Design review of a minibinder against a Rhizobium surface protein

A lone histidine stood out at the binding site, on a strand beside a patch rich in glycine, alanine and other small residues. The target was an RT0821/Lpp0805 family surface protein from Rhizobium, possibly just one domain of it, and the binder was a 94-residue miniprotein. All structures and outcomes here were computed predictions, and none came from an experiment.

Target sequence: MGTGFGLSDNVDAGLTTQSTPAAQRKPVDSDETTIRNAVSSADLGRLKGDPLPWANTDTGSAGVVTGITQTQAGEVTCRDFTTTSHSFRGISKYRGTTCLTSSGEWKIVSFAKQD

Starting binder sequence: MKYRFRVSKPGGAELDLEANNFKKAFMTMVFVLGAFAGDEEVIDIEYKLLAELDDKDFDDDDEEELEEEFKEALEELKEIAEENKITIVFERID

The two are predicted to dock like this:
Amino acid sequence: MGTGFGLSDNVDAGLTTQSTPAAQRKPVDSDETTIRNAVSSADLGRLKGDPLPWANTDTGSAGVVTGITQTQAGEVTCRDFTTTSHSFRGISKYRGTTCLTSSGEWKIVSFAKQD
Amino acid sequence: MKYRFRVSKPGGAELDLEANNFKKAFMTMVFVLGAFAGDEEVIDIEYKLLAELDDKDFDDDDEEELEEEFKEALEELKEIAEENKITIVFERID
Repeated sequence: MGTGFGLSDNVDAGLTTQSTPAAQRKPVDSDETTIRNAVSSADLGRLKGDPLPWANTDTGSAGVVTGITQTQAGEVTCRDFTTTSHSFRGISKYRGTTCLTSSGEWKIVSFAKQD
Repeated sequence: MKYRFRVSKPGGAELDLEANNFKKAFMTMVFVLGAFAGDEEVIDIEYKLLAELDDKDFDDDDEEELEEEFKEALEELKEIAEENKITIVFERID
């Protein structure tokens, strides 16, 4: 399965933002980052399975996150999700996982286009 | 100029965003509507609007012309959204 659309070139661990805040104070957010923020901030009890919309006006893309499943393995909390993506390139679907690190940060650990 | 749009479903999620020009705001709102509705008719309209927007000059000086040119499309989108139980708001803010 290929890479995400317009995201950085390494999905496995490449989502670690190594940039200094001063160099990237207002970066163009990737769609992957936008989606992660939507998934991590979702209140699953209130959402109750409804589609969770996201949009990235910097890239001109939008979609809905569906199927958020939270798992807990010891102290590690992860959310698995699927999302659509609509843009000038057409409509695509992605599957991903984001996990809460010990620092309190959510990080994408996988993000891949679905056929 | 700045534009604001909101796309929401009754009892569900809502998206409320701003963009710094008409094309970004309108284009993104259309994509949200298409994704939120999931209906083939809405998606067909989305692709028609993509083609029209792709042909347009991105010059910020012409935003009032773009507003007028796409005014009818916006009203049609509002009607289609309502048929899918979706409310959209699109407005210029300064």

In the starting model, the binder's second strand lay along target residues Pro53 to Thr57. Its first helix crossed the target stretch from Gly60 to Val64 and reached His86, while its second helix met His86, Phe88, Gly90 and Ile91. Each mutant was made from the best design so far and compared with it.

1. E14D was predicted to be neutral and was not kept. Binder position 14, on the second strand, made no persistent target contact as either glutamate or aspartate, so shortening the acid altered little. Some contacts shifted elsewhere, including a new hydrogen bond from binder Lys24 to the backbone of target Asp58, but they brought no net advantage.

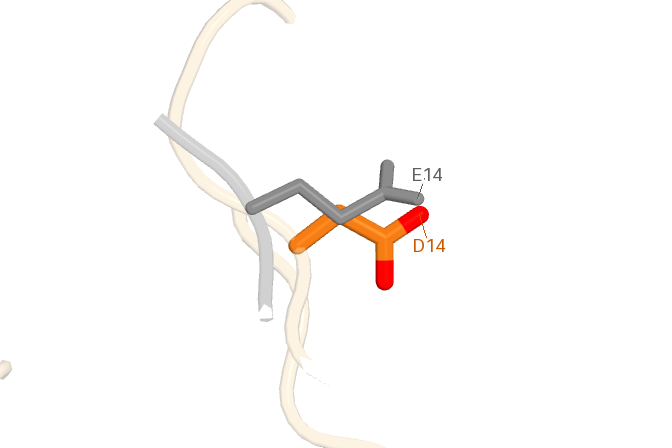
Close-up of E14D, with the old side chain gray and the new one orange; target residues, blue in these close-ups, are too distant to appear here. Dashes in these pictures mark polar contacts in a single prediction; the text goes by what most predictions agree on, which may be fewer bonds.

2. F31W had a strongly negative predicted effect. Phe31, on the binder's first helix, had rested against target Gly60, His86 and Ser87. With tryptophan there, no reliable binding arrangement was found. The larger double ring may not have fitted between the helix and these strands, although there was no trustworthy model in which to confirm a clash.

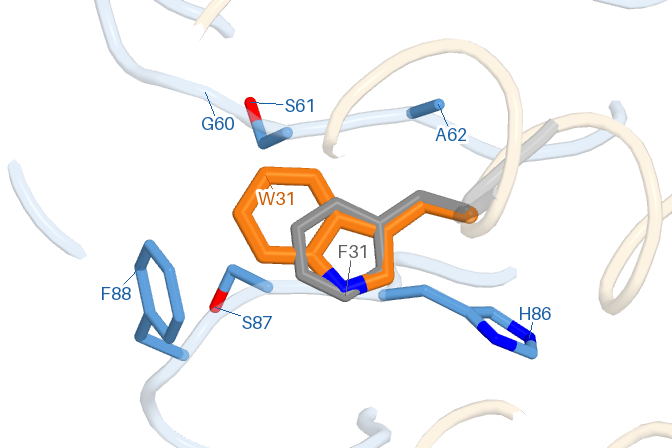
F31W overlaid on the earlier design's pose, near target Gly60, His86, Ser87 and Phe88.

3. A35H was far inferior by the score. Binder Ala35, one helical turn further along, had placed its methyl group against target Gly63, Val64 and His86, and the mutant could not be positioned on the target with confidence. A glycine lets a partner come very close to the backbone, and a histidine ring probably needed more room than this approach left.

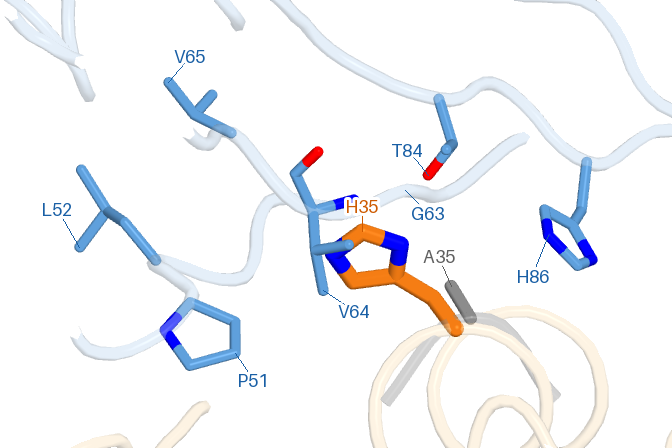
A35H overlaid on the earlier design's pose, with target Gly63, Val64 and His86 among the residues drawn.

4. E18R left the score essentially unchanged and was set aside. Glutamate and arginine at this position on the binder's second strand both only grazed target Thr57. Binder Met27 lost its contact with target Gly60 at no evident cost. Tolerance of a full charge reversal suggested that side chain 18 contributed little to the interface.

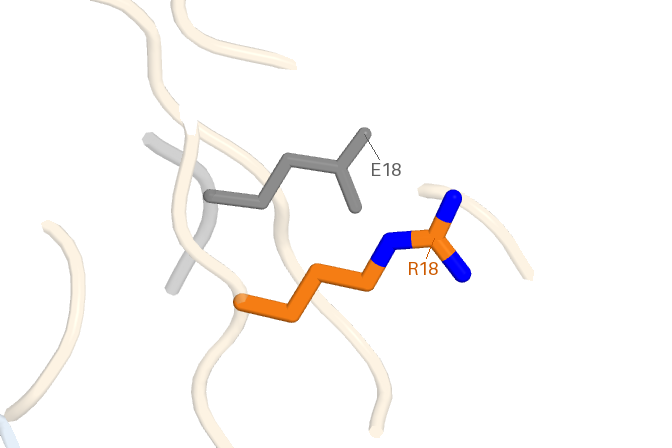
Close-up of E18R, with no target residue near enough to be drawn.

5. E46L was predicted to be deleterious. Glu46, on the binder's second helix, had both touched target His86 and formed a hydrogen bond with it. Leucine, whose side chain cannot make such a bond, had no lasting target contact. Binder Met27 and Phe36 also lost contact with target Gly60 and Pro51, respectively. The exposed side of the histidine appeared to prefer a polar partner.

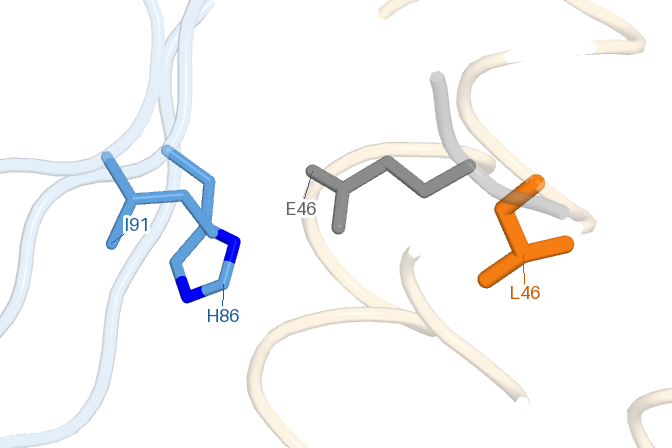
Close-up of E46L beside target His86 and Ile91.

6. For V32A the predicted effect was positive, and this mutant became the best design so far. Val32, on the binder's first helix, had pressed against target Ala62, whereas alanine only brushed it. The backbone of binder Glu18 gained a hydrogen bond to target Thr57, and binder Leu15 lost contact with target Ala55. Removing bulk may have let the helix settle more comfortably on the flat strand surface. Alanine also suits a helix better than the branched valine does.

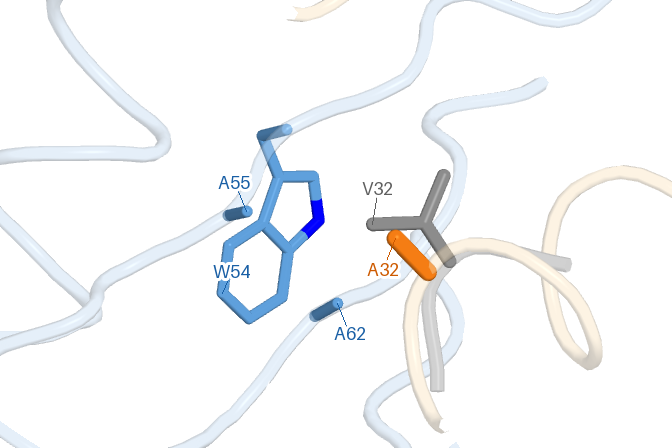
Close-up of V32A with target Trp54, Ala55 and Ala62.

7. A32G, I43E and D54G together were inferior by the score. Gly32 grazed target Ala62 much as alanine had. On the binder's second helix, Ile43 had touched target His86 and Ile91, but glutamate reached only Ile91, and Gly54 gave up the contact that Asp54 had made with target Phe88. Two new glycines could have loosened the helices, and a charge beside Ile91 was a poor chemical match, but these effects could not be separated.

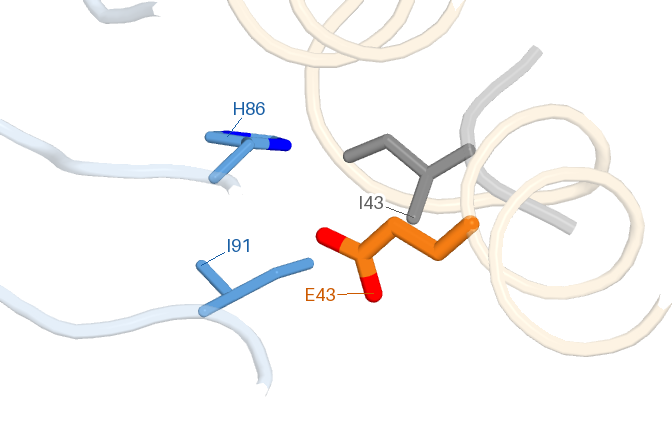
Close-up of I43E next to target His86 and Ile91.

8. D39T made no appreciable difference to the prediction and was not carried forward. Position 39 lay in the loop between the binder's first two helices, and neither aspartate nor threonine engaged the target consistently. The negative charge there seemed dispensable.

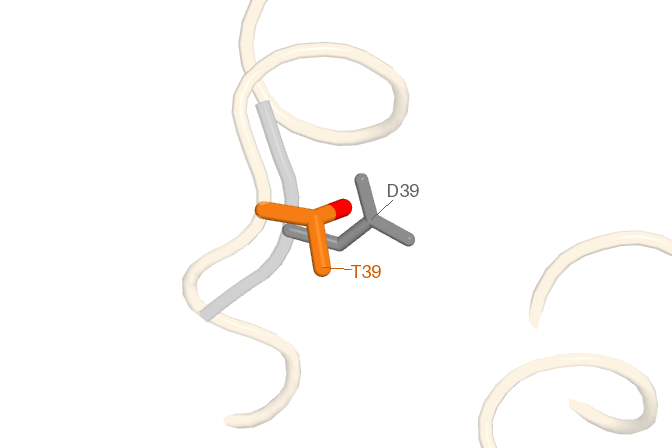
Close-up of D39T, with no target residue within drawing range.

9. The combination of F31E, E46Q and D54Y was predicted to be strongly deleterious. Binder Glu31 stayed against target His86 and Ser87 and exchanged the phenylalanine's packing on target Phe88 for a hydrogen bond to that residue's backbone. Gln46 lost the hydrogen bond to His86 and scarcely reached it. Tyr54 touched Phe88 as aspartate had, while binder Leu50 no longer did. Partly burying an acid at 31 and losing the bond at 46 were both plausible costs, though neither was tested alone.

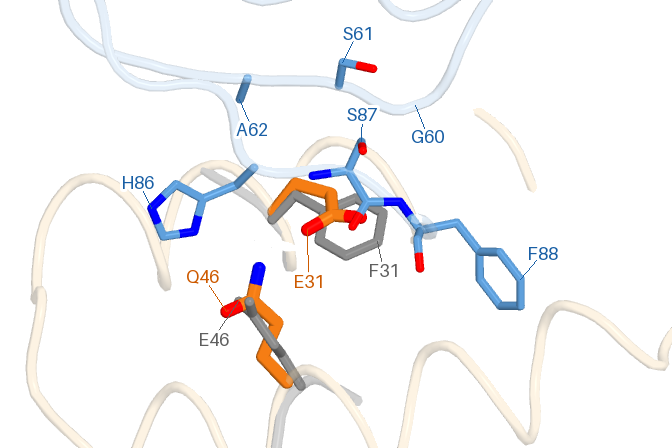
F31E and E46Q, with the old binder overlaid on the new pose, near target Gly60, His86, Ser87 and Phe88.

10. L15I, F31N and E46K jointly proved superior by the score, and all three passed into the best design so far. Binder Ile15 kept the leucine's contacts with target Pro53 and Trp54 and added Ala55. Asn31 remained against target His86 and Ser87, gave up Phe88, and formed a hydrogen bond to the backbone of Gly60. Lys46 bonded to His86 as glutamate had, which was reasonable because a histidine ring can either donate or accept a hydrogen bond. Binder Thr28 gained contact with Gly60, while the Glu18 backbone bond to target Thr57 and the Leu50 contact with Phe88 disappeared. A neutral amide meeting exposed backbone was an appealing explanation, but the credit belonged to the set.

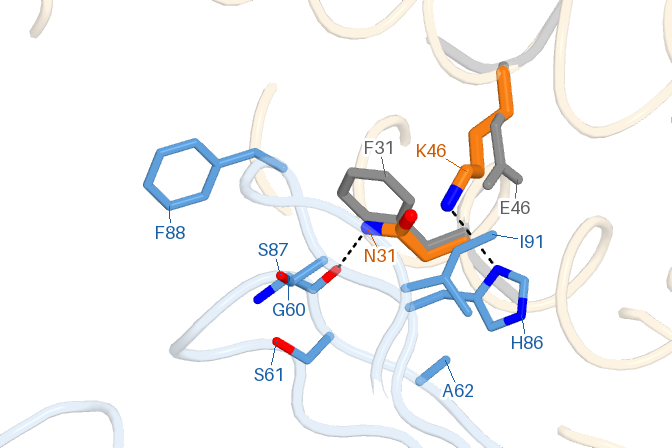
F31N and E46K, with the old binder overlaid on the new pose, near target Gly60, His86, Ser87 and Ile91.

11. K2N, T28N and A35W had a large negative predicted effect. Binder Lys2 had made no regular target contact, Thr28 had lain against target Thr57 and Gly60, and Ala35 against target Gly63 and His86. The mutant yielded no dependable complex, so its contacts could not be assessed. Tryptophan at 35 was the likeliest cause, given the result with histidine alone, but the other mutations could have contributed.

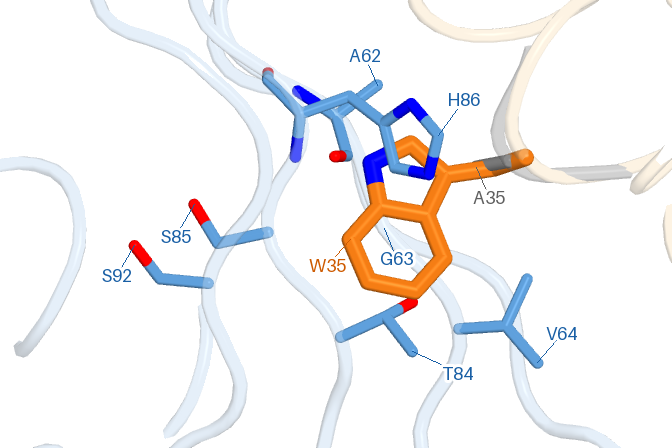
A35W overlaid on the earlier design's pose, near target Ala62, Gly63, Val64 and His86.

12. The mutant carrying E18T, N20Q and A35V was predicted to be deleterious. Binder position 18 still only skimmed target Thr57, and loop position 20 stayed out of contact. Val35 added target Ala62 and Val64 to the alanine's contacts with Gly63 and His86. Touching more of the target did not yield a better design, perhaps because even valine crowded this spot, although it was not tested by itself.

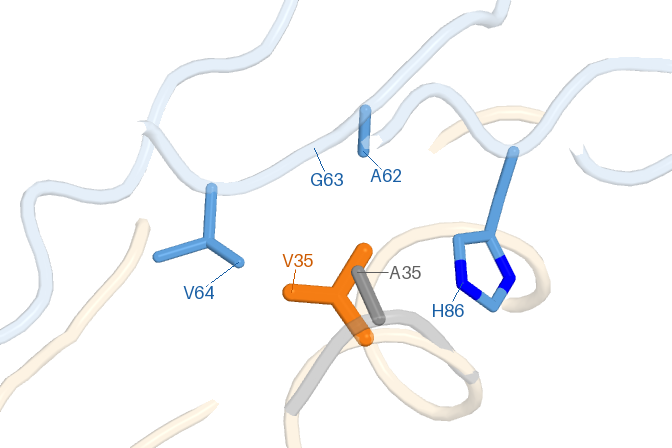
Close-up of A35V against target Ala62, Gly63, Val64 and His86.

13. For F5I, E18Q and N31D, the predicted effect was negative. Phe5, on the binder's first strand, had packed against target Thr57, which isoleucine hardly reached. Position 18 remained marginal. Asp31 kept target His86 and Ser87 and added Ser61, but lost the hydrogen bond to the Gly60 backbone. Aspartate has nearly the shape of asparagine, yet carries a charge and lacks its hydrogen bond donor. Either this change or the missing ring at 5 could have explained the decline.

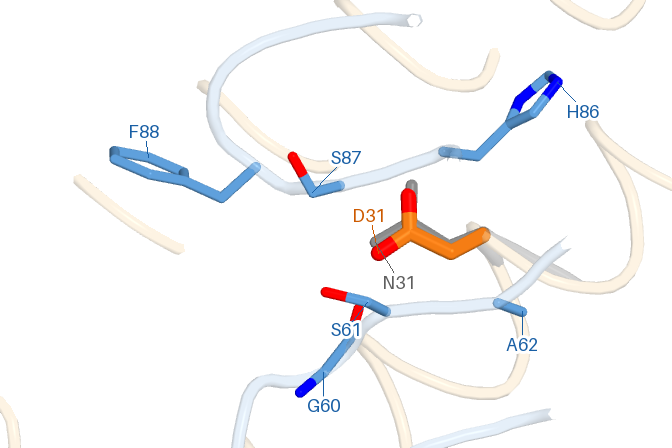
Close-up of N31D among target Gly60, Ser61, His86 and Ser87.

14. A13P was predicted to be beneficial and was adopted into the best design so far. Alanine and proline at this position on the binder's second strand both lay against target Pro53, and the only other change was that binder Ile15 lost contact with target Ala55. The contacts thus did not explain the gain. Proline may have stiffened the start of the strand or offered a snugger fit to the target's proline ring.

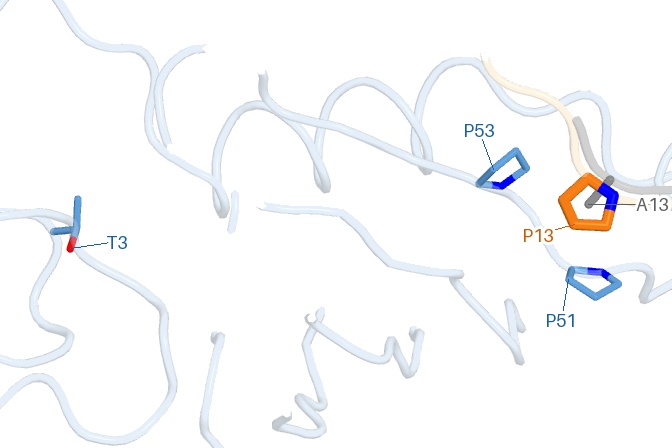
Close-up of A13P with target Thr3, Pro51 and Pro53.

15. With F5I, E18S and A35L, the mutant was markedly inferior by the score. Binder Ile5 again fell short of packing on target Thr57, and Ser18 only grazed it. Leu35 spread over target Ala62, Gly63, Val64 and His86, with a hydrogen bond from its backbone to His86, and binder Lys24 gained a salt bridge to target Asp58. However, binder Ile15 shifted from target Pro53 to Ala55, Phe36 lost target Val64, and Tyr47 lost target Ile91. This suggested that leucine had displaced the binder from its surrounding hydrophobic contacts, though the change at 5 may have shared the blame.

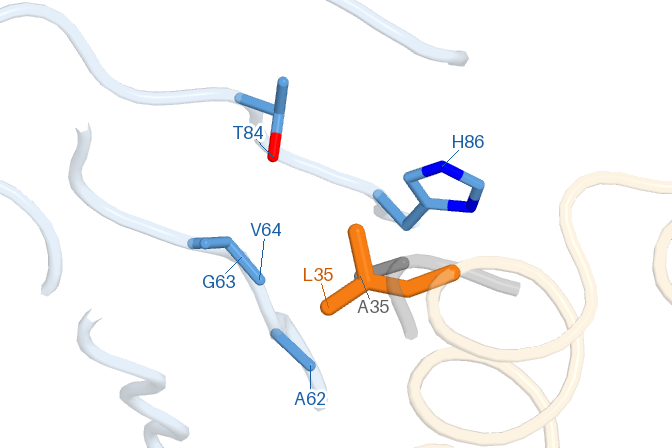
Close-up of A35L beside target Ala62, Gly63, Val64, Thr84 and His86.

16. G38Y had a negligible predicted effect and was not retained. Neither glycine nor tyrosine at this binder loop position formed a stable target contact. A large ring was tolerated only three residues from Ala35, presumably because it lay clear of the interface.

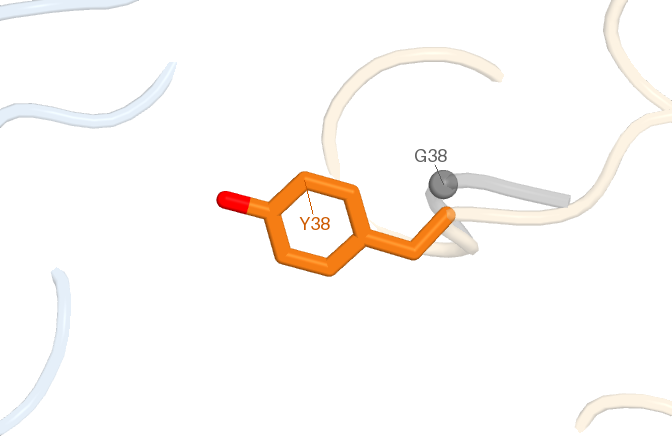
G38Y, with the old binder overlaid on the new pose and no target residue close enough to show.

17. F5E, T28V and F36V were together predicted to be highly deleterious. Binder Glu5 kept only a glancing contact with target Thr57. Val28 preserved the threonine's contacts with target Thr57 and Gly60 and added Ala55, while Val36 held target Pro53 but lost Val64. New contacts from binder Ile15 to Ala55 and from Lys46 to target His86 did not compensate. Removing two aromatic rings probably thinned the hydrophobic packing and may have weakened the binder's own core, but no single mutation could be held responsible.

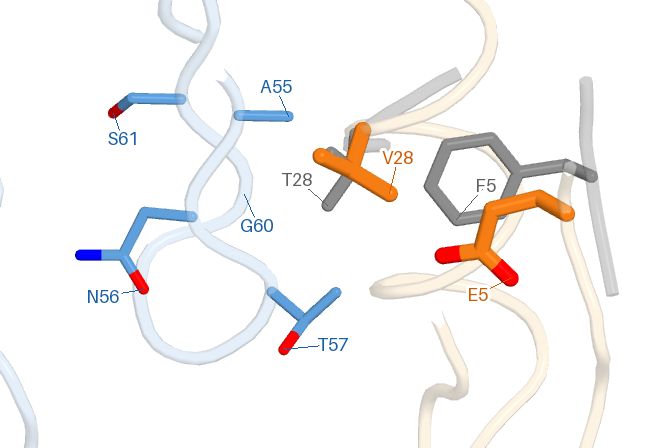
Close-up of T28V and F5E near target Ala55, Asn56, Thr57 and Gly60.

The best design overall was the mutant from trial 14, which carried A13P, L15I, F31N, V32A and E46K. It was far superior to the starting design by the score, and its interface was predicted with confidence.

Final binder sequence: MKYRFRVSKPGGPEIDLEANNFKKAFMTMVNALGAFAGDEEVIDIKYKLLAELDDKDFDDDDEEELEEEFKEALEELKEIAEENKITIVFERID

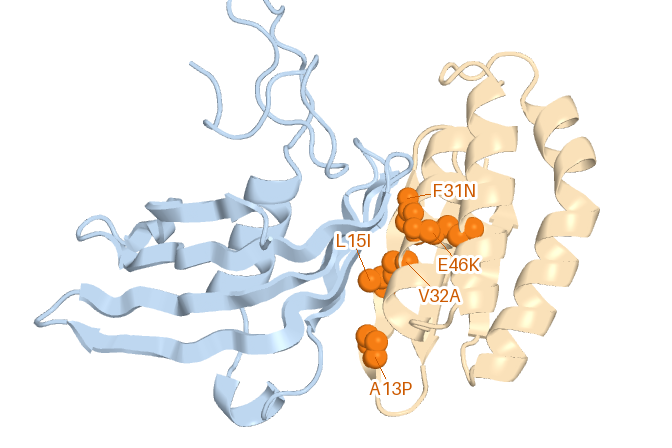
The whole final complex, with the target pale blue, the binder pale orange and side chains that differ from the start shown as orange spheres.

The predictions favored a binder whose first helix presented small side chains to the flat target stretch from Ala62 to Val64. Alanine was preferred to valine at binder position 32, and every mutant with something larger than alanine at 35 fared worse. Near target His86 they favored suitable hydrogen bond partners: asparagine at 31, reaching the Gly60 backbone, and lysine or glutamate at 46, reaching the histidine itself. The asparagine and lysine, however, arrived together with Ile15, so their separate value remained unknown.

Around this center, the preferred design kept mostly hydrophobic contacts. Binder Pro13, Ile15 and Phe36 met target Pro53, with Phe36 also covering Val64. Binder Phe5, Leu17, Ala19 and Thr28 surrounded target Thr57, and binder Ile43 and Tyr47 lay against target Ile91. Single mutations at binder positions 14, 18, 38 and 39 mattered little. The predictions argued most directly against bulk at 35, tryptophan at 31 and leucine at 46. On the weaker evidence of combined mutations, they also disfavored acids at 31 or 43, glycines in the helices, and loss of the aromatic rings at 5 and 36.